# Side-chain recognition between a minibinder and a DUF3024 protein

The target is a bacterial DUF3024 domain-containing protein.

Target sequence: MNQKKATVKRIPPAVRQQADEIVERFNQDVLSARGNARYVARFKGPYLFLDRQDWDNRKPSPICRLEWTGDMIAWEFAIYKYSKNSYDPDEWMFPGYDHFDGTIEGAMNAGLEAYEP

Starting binder sequence: MNYPNLSREEYARVGRRVRRIVRGYLRDPEVRPWQKKGLRSVLRYIDEGSSMAVIMGLLEFVQRSIAAN

Computed backbone of the complex, before any changes:
Amino acid sequence: MNQKKATVKRIPPAVRQQADEIVERFNQDVLSARGNARYVARFKGPYLFLDRQDWDNRKPSPICRLEWTGDMIAWEFAIYKYSKNSYDPDEWMFPGYDHFDGTIEGAMNAGLEAYEP
Amino acid sequence: MNYPNLSREEYARVGRRVRRIVRGYLRDPEVRPWQKKGLRSVLRYIDEGSSMAVIMGLLEFVQRSIAAN
Repeated sequence: MNQKKATVKRIPPAVRQQADEIVERFNQDVLSARGNARYVARFKGPYLFLDRQDWDNRKPSPICRLEWTGDMIAWEFAIYKYSKNSYDPDEWMFPGYDHFDGTIEGAMNAGLEAYEP
Repeated sequence: MNYPNLSREEYARVGRRVRRIVRGYLRDPEVRPWQKKGLRSVLRYIDEGSSMAVIMGLLEFVQRSIAAN
């Protein structure tokens, strides 16, 4: 009998905490050694938006969006398309697509190549 | 093969083979939803006449990611 996974789902608080830790560790271990760029996580419902503050820019810019599916290694992914001002989960012809592996880290690596600081 | 310079017939033949492969994956319950989106994009890119070399690169990437599930 199928009775799970129907709709929703807000990202659970424990998952939000894990995501924040992953993003902070990536900022410290990868981005601080490379230059002045820093991902900023925003949570809304089932979505984790990864924006990035590059250099001295006044505001973070959208990079990609992840959607919670119940599994930390199977996030849904959508790159932000500036030509459409929207996230497009069906767009896979951008530089760095092959870094995505279902994880938050893979998404941040894909975003680094797609939108270099 | 040499995907960048396909005749119209060669493109259609490779496209039919790729669609058959993709449909197999789309029926496989071990394939993750984001991987299915990549596969459906392969189908759409064929419909749009995109470069077969780029399409095959995407297909190969998705295949590797499925194998790592």

All structures and binding effects described here are computed predictions, and none has been measured in a laboratory.

## Helix 3 and the target's aromatic residues

The first mutant changes leucine 58 to phenylalanine in binder helix 3, and is predicted to diminish binding. Leucine rests against target Trp92 and Tyr97, whereas the mutant cannot be placed reliably on the target. A rigid ring may be too bulky here, and the starting design remains the parent.

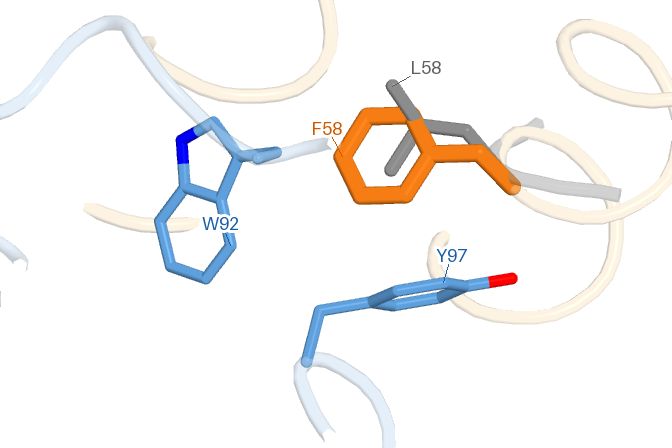
Leucine 58 to phenylalanine beside target Trp92 and Tyr97, with the old side chain gray, the new one orange and target residues blue. These views use one predicted model apiece and draw its polar contacts as dashes; the text goes by what most predictions agree on, which may be fewer bonds.

One turn along, phenylalanine 61 to leucine sends computed binding sharply down. The parent's ring lies against target Tyr97 and Asp98. The mutant's binding mode is uncertain, but leucine probably cannot replace that broad, flat surface.

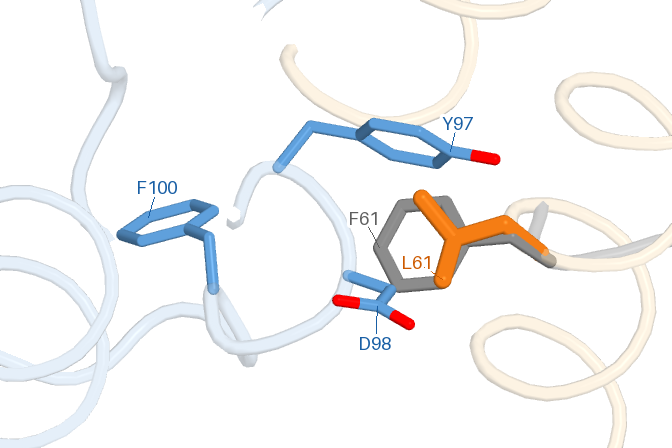
Phenylalanine 61 to leucine, overlaid on the parent's pose, with target Tyr97, Asp98 and Phe100.

## Charged side chains at the interface

Lysine 37 to arginine, in binder helix 2, is predicted to improve binding. Arginine keeps lysine's salt bridge to target Glu76 and its packing against Pro89, and adds a salt bridge to Asp90. Its wide guanidinium group appears better suited to spanning these carboxylates. Although binder Arg32 loses contact with target Ala74, this mutant becomes the parent.

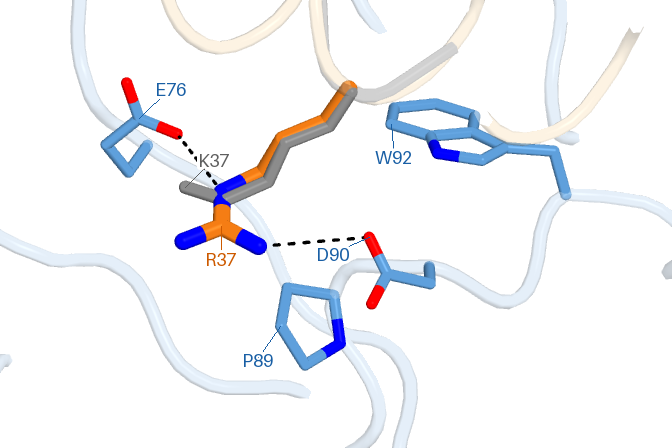
Lysine 37 to arginine among target Glu76, Pro89, Asp90 and Trp92.

Valine 54 to aspartate, in helix 3, also has a positive predicted effect and is carried forward. Both side chains touch target Met93, so that contact does not explain the gain. The backbone of binder Gly57 now hydrogen-bonds to target Tyr97, suggesting that the helix settles a little differently.

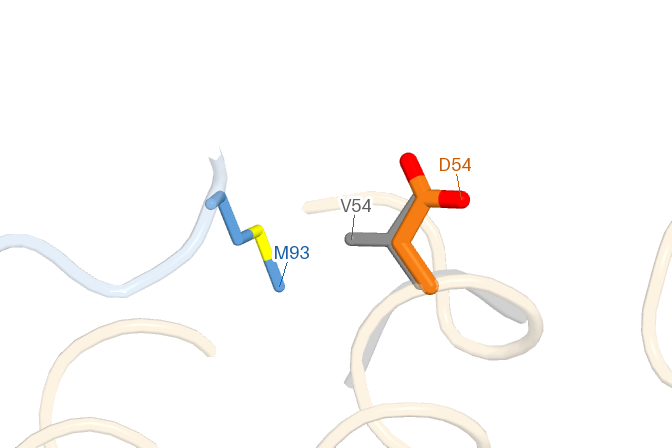
Valine 54 to aspartate next to target Met93.

Changing binder arginine 37 to glutamate is predicted to impair binding severely. No dependable complex emerges, plausibly because a negative charge now faces target Glu76 and Asp90, the acids that arginine bridges.

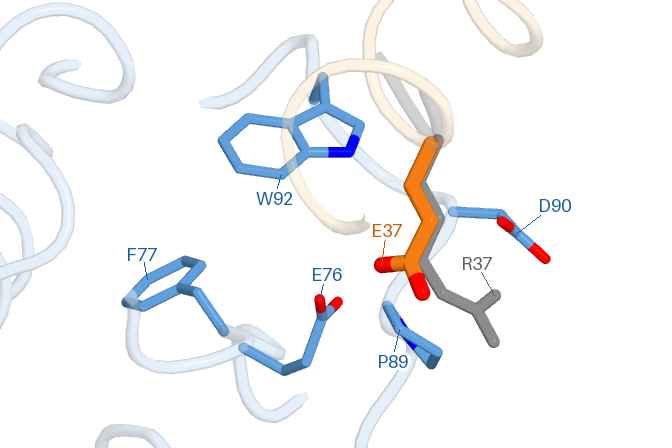
Arginine 37 to glutamate, superposed on the parent's pose, with target Glu76, Phe77, Pro89, Asp90 and Trp92.

## Around target Tyr97

The mutant with leucine 58 to tryptophan is far inferior by the score. The parent's leucine fits against target Trp92 and Tyr97 while its backbone hydrogen-bonds to Tyr97. Tryptophan, like phenylalanine, leaves the placement unresolved, and the heavier penalty for the larger ring suggests limited room.

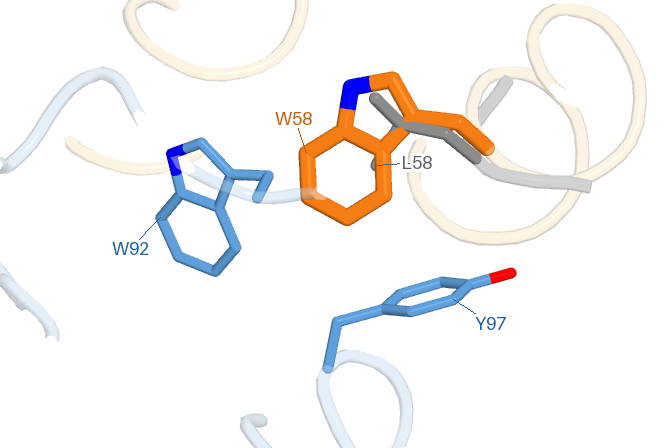
Leucine 58 to tryptophan beside target Trp92 and Tyr97.

Next door, glycine 57 to tyrosine leaves computed binding about level. Glycine's backbone hydrogen bond to target Tyr97 gives way to packing against Tyr97 and Asp98 and a hydrogen bond to Asp98. Gains and losses may cancel, and the parent keeps glycine.

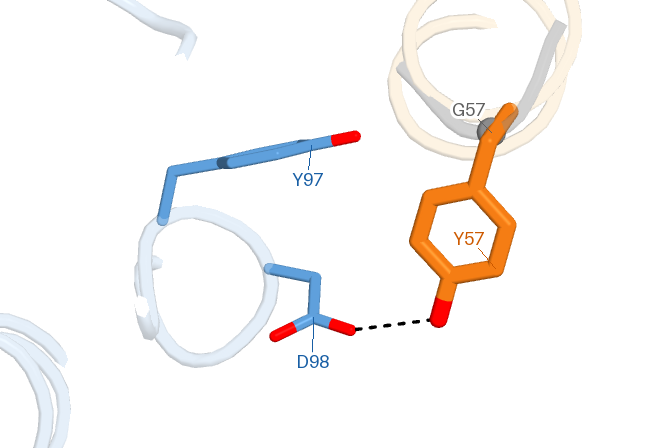
Glycine 57 to tyrosine with target Tyr97 and Asp98.

For phenylalanine 61 to tryptophan, the predicted effect is negative. The indole retains the contacts with target Tyr97 and Asp98, reaches Trp92 and Phe100, and hydrogen-bonds to the backbones of Asp98 and Phe100. These additions do not account for the result, and show that a more extensive interface need not rank higher.

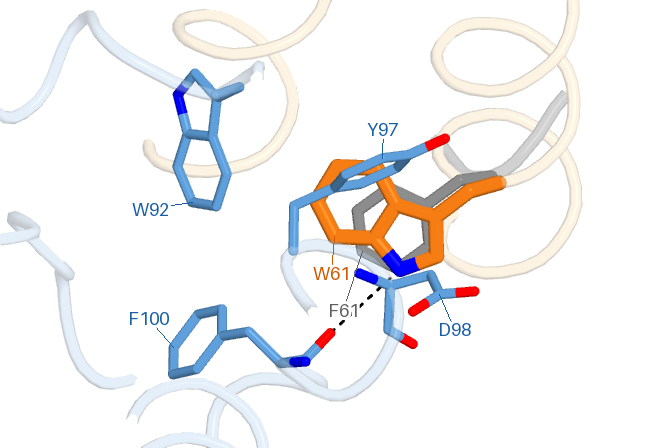
Phenylalanine 61 to tryptophan among target Trp92, Tyr97, Asp98 and Phe100.

## Helix 2 and the target's loops

With binder arginine 37 to isoleucine, computed binding falls steeply and the complex is poorly defined. Isoleucine cannot form arginine's salt bridges to target Glu76 and Asp90. Since a neutral residue also fares badly here, repulsion is probably only part of the glutamate penalty: length and positive charge seem useful in themselves.

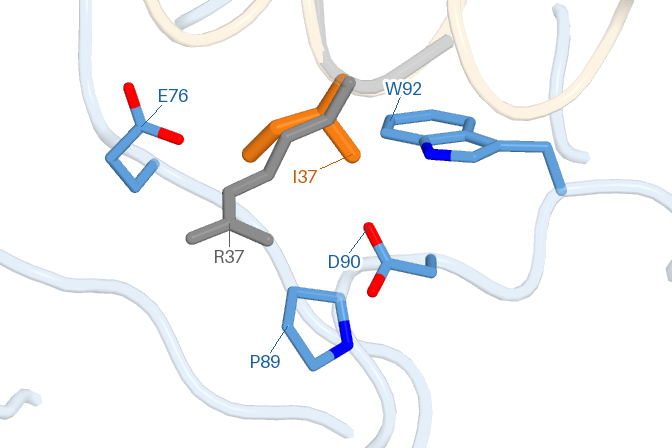
Arginine 37 to isoleucine, overlaid on the parent's pose, with target Glu76, Pro89, Asp90 and Trp92.

Further along helix 2, arginine 44 to alanine is predicted to diminish binding greatly. Arginine donates a hydrogen bond to the backbone of target Asp90, which a methyl group cannot do. The mutant has no trustworthy docking geometry, suggesting that Arg44 helps hold the helix against this acidic loop.

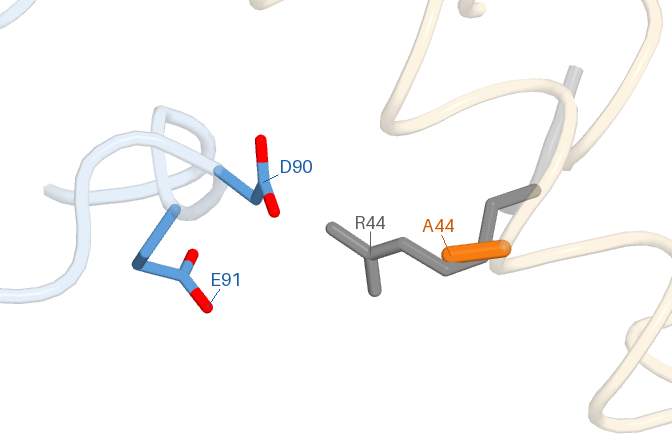
Arginine 44 to alanine near target Asp90 and Glu91.

Tryptophan 34 to arginine, early in the same helix, has a strongly negative predicted effect. Tryptophan nestles among target Glu76, Trp92, Phe100, Asp101 and Gly102, and its backbone hydrogen-bonds to Glu76. Where arginine would sit is unclear, but the nearby acids apparently cannot compensate for the lost aromatic surface.

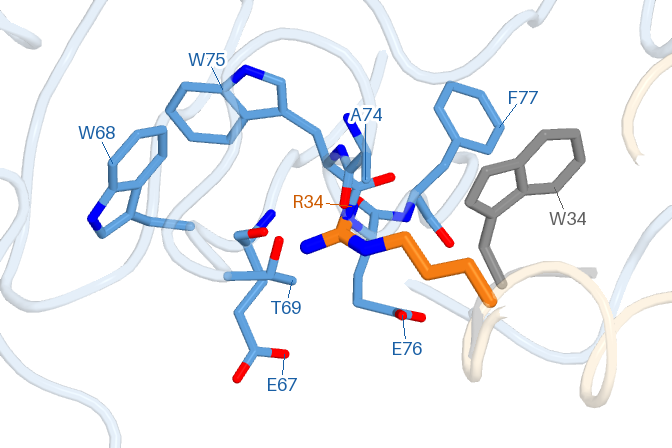
Tryptophan 34 to arginine, set on the parent's pose, with target Glu67, Trp68, Thr69 and Ala74 through Phe77.

A mutant combining arginine 44 to isoleucine, tyrosine 45 to arginine and phenylalanine 61 to methionine is far inferior by the score. In the parent, Tyr45 hydrogen-bonds to target Glu91 and the backbones of Trp92 and Met93, and leans on Met93. The mutant replaces it along with the side chain bonded to target Asp90's backbone and the ring against target Tyr97 and Asp98. No reliable complex results, and the blame cannot be apportioned.

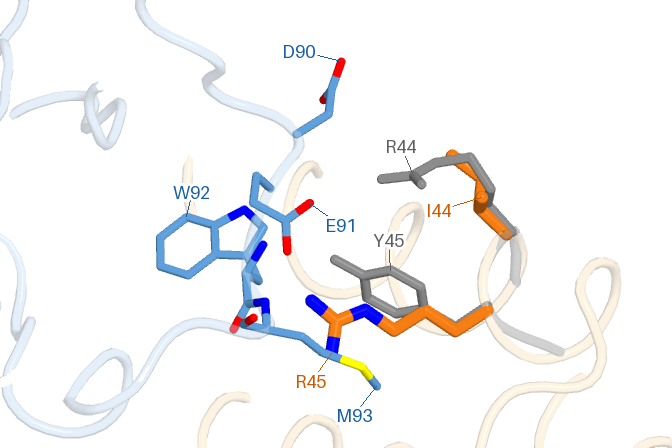
Tyrosine 45 to arginine and arginine 44 to isoleucine, overlaid on the parent's pose, with target Asp90 through Met93.

Glycine 38 to alanine, within helix 2, is predicted to boost binding greatly and gives the next parent. Glycine only grazes target Trp92, while alanine's methyl group presses against it. The methyl probably fills a small gap, and alanine's greater preference for helices may also help.

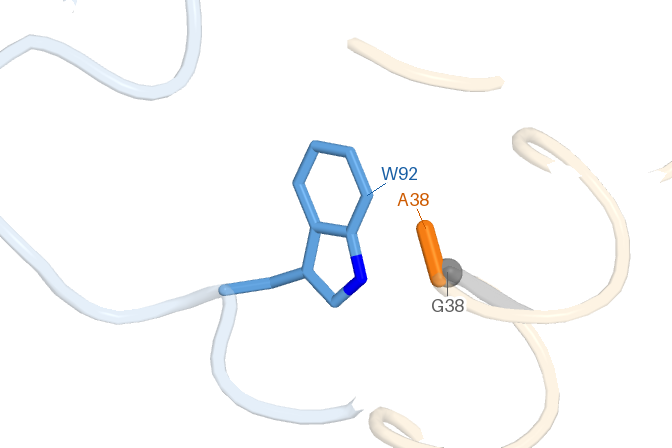
Glycine 38 to alanine beside target Trp92.

Together, tryptophan 34 to arginine, arginine 37 to tyrosine and serine 41 to tyrosine drive computed binding far down. In this parent, Trp34 retains its broad packing, Arg37 lies against target Pro89, and Ser41 hydrogen-bonds to the backbone of target Asp90. The mutant's contacts cannot be assigned with confidence. The mutation at 34 carries a large penalty alone, so little can be inferred about either tyrosine.

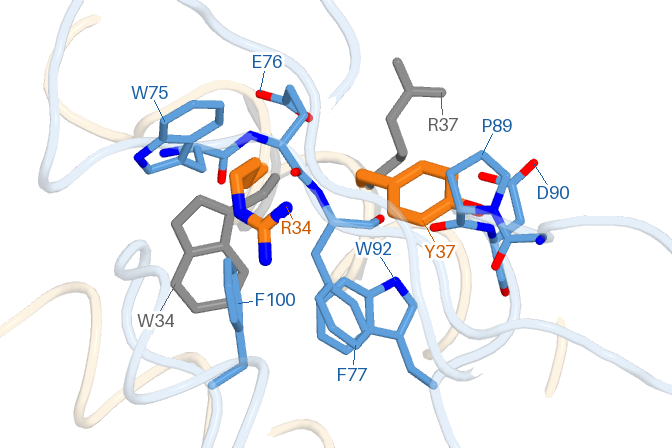
Tryptophan 34 to arginine and arginine 37 to tyrosine, superposed on the parent's pose, with target residues including Glu76, Pro89, Asp90, Trp92 and Phe100.

## The binder's loop and helix 1

Arginine 32 to leucine, in the loop before helix 2, is superior by the score and is kept. Arginine's hydrogen bond to the backbone of target Ile73 is exchanged for packing against Ala74. A nonpolar contact may be worth more here than a hydrogen bond that competes with water.

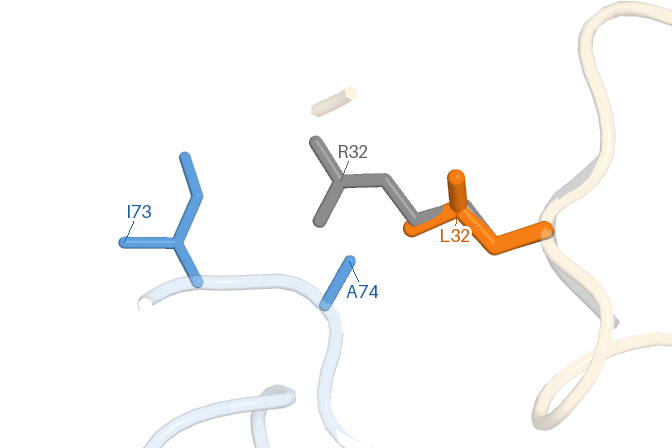
Arginine 32 to leucine with target Ile73 and Ala74.

In helix 1, arginine 17 to glutamate has an essentially neutral predicted effect and is not retained. Neither side chain makes lasting contact with the target, which probably explains why the charge reversal is tolerated.

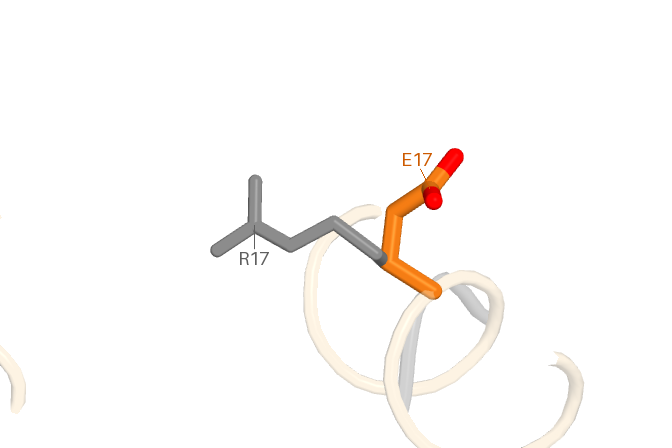
Arginine 17 to glutamate, with no target residue near enough to draw.

## Around target Met93

Binder tyrosine 45 to phenylalanine is predicted to impair binding greatly. The ring still meets target Met93, but the hydrogen bonds to Glu91 and the backbones of Trp92 and Met93 vanish. Binder Ser41 also trades its bond to the backbone of target Asp90 for contact with Trp92. The tyrosine hydroxyl thus appears to keep helix 2 aligned with the loop, and it stays in the parent.

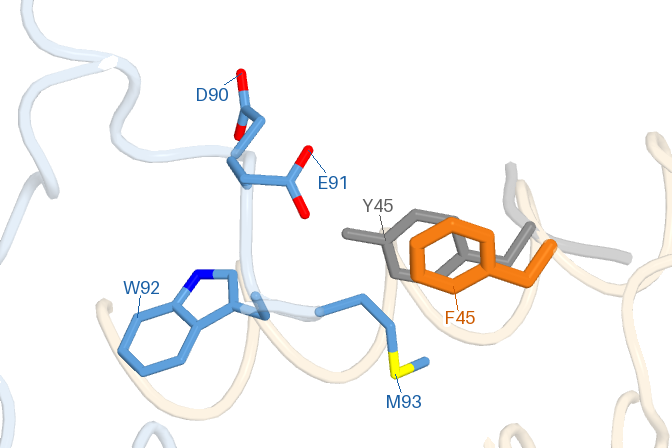
Tyrosine 45 to phenylalanine beside target Asp90, Glu91, Trp92 and Met93.

With proline 4 to glutamate near the binder's N terminus, plus leucine 58 to isoleucine and valine 62 to leucine in helix 3, computed binding goes up. Residue 58 shifts its packing from target Trp92 to Met93, keeping both its packing and its backbone hydrogen bond with Tyr97. Binder Ser50 also gains contact with target Met93. Positions 4 and 62 have no persistent target contact before or after, but could act through the fold. All three mutations are kept, and none can be credited alone.

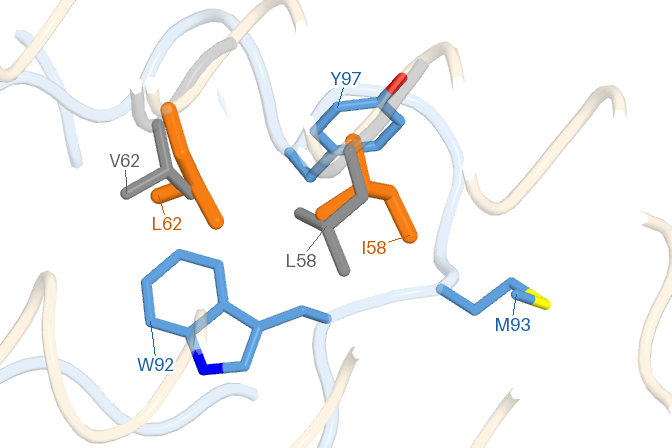
Leucine 58 to isoleucine and valine 62 to leucine, with target Trp92, Met93 and Tyr97.

## The whole interface

This mutant ranks highest in the series, far above the starting design, and its interface is predicted with confidence. It carries Glu4, Leu32, Arg37, Ala38, Asp54, Ile58 and Leu62.

Final binder sequence: MNYENLSREEYARVGRRVRRIVRGYLRDPEVLPWQKRALRSVLRYIDEGSSMADIMGILEFLQRSIAAN

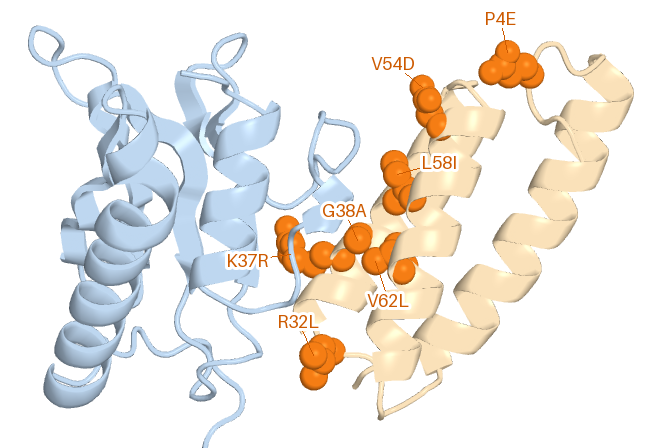
The final complex, with the target pale blue, the binder pale orange and side chains that differ from the start as orange spheres.

The predictions favor a binder that covers target Trp92, Met93 and Tyr97 while hydrogen-bonding to the loop from Asp90 to Met93. On binder helix 2, this means tryptophan at 34 for broad packing, arginine at 37 facing the acids, and alanine at 38 against target Trp92. Binder Ser41, Arg44 and Tyr45, with its hydroxyl intact, supply the bonds to the loop's backbone.

On helix 3, they favor a medium-sized aliphatic residue at 58, phenylalanine at 61 and, for less clear reasons, aspartate over valine at 54. Position 57 accepts glycine or tyrosine, and loop position 32 prefers leucine to arginine. They disfavor aromatic rings at 58, leucine or tryptophan at 61, glutamate or isoleucine at 37, arginine at 34, and removal of the hydrogen-bonding groups at 44 and 45.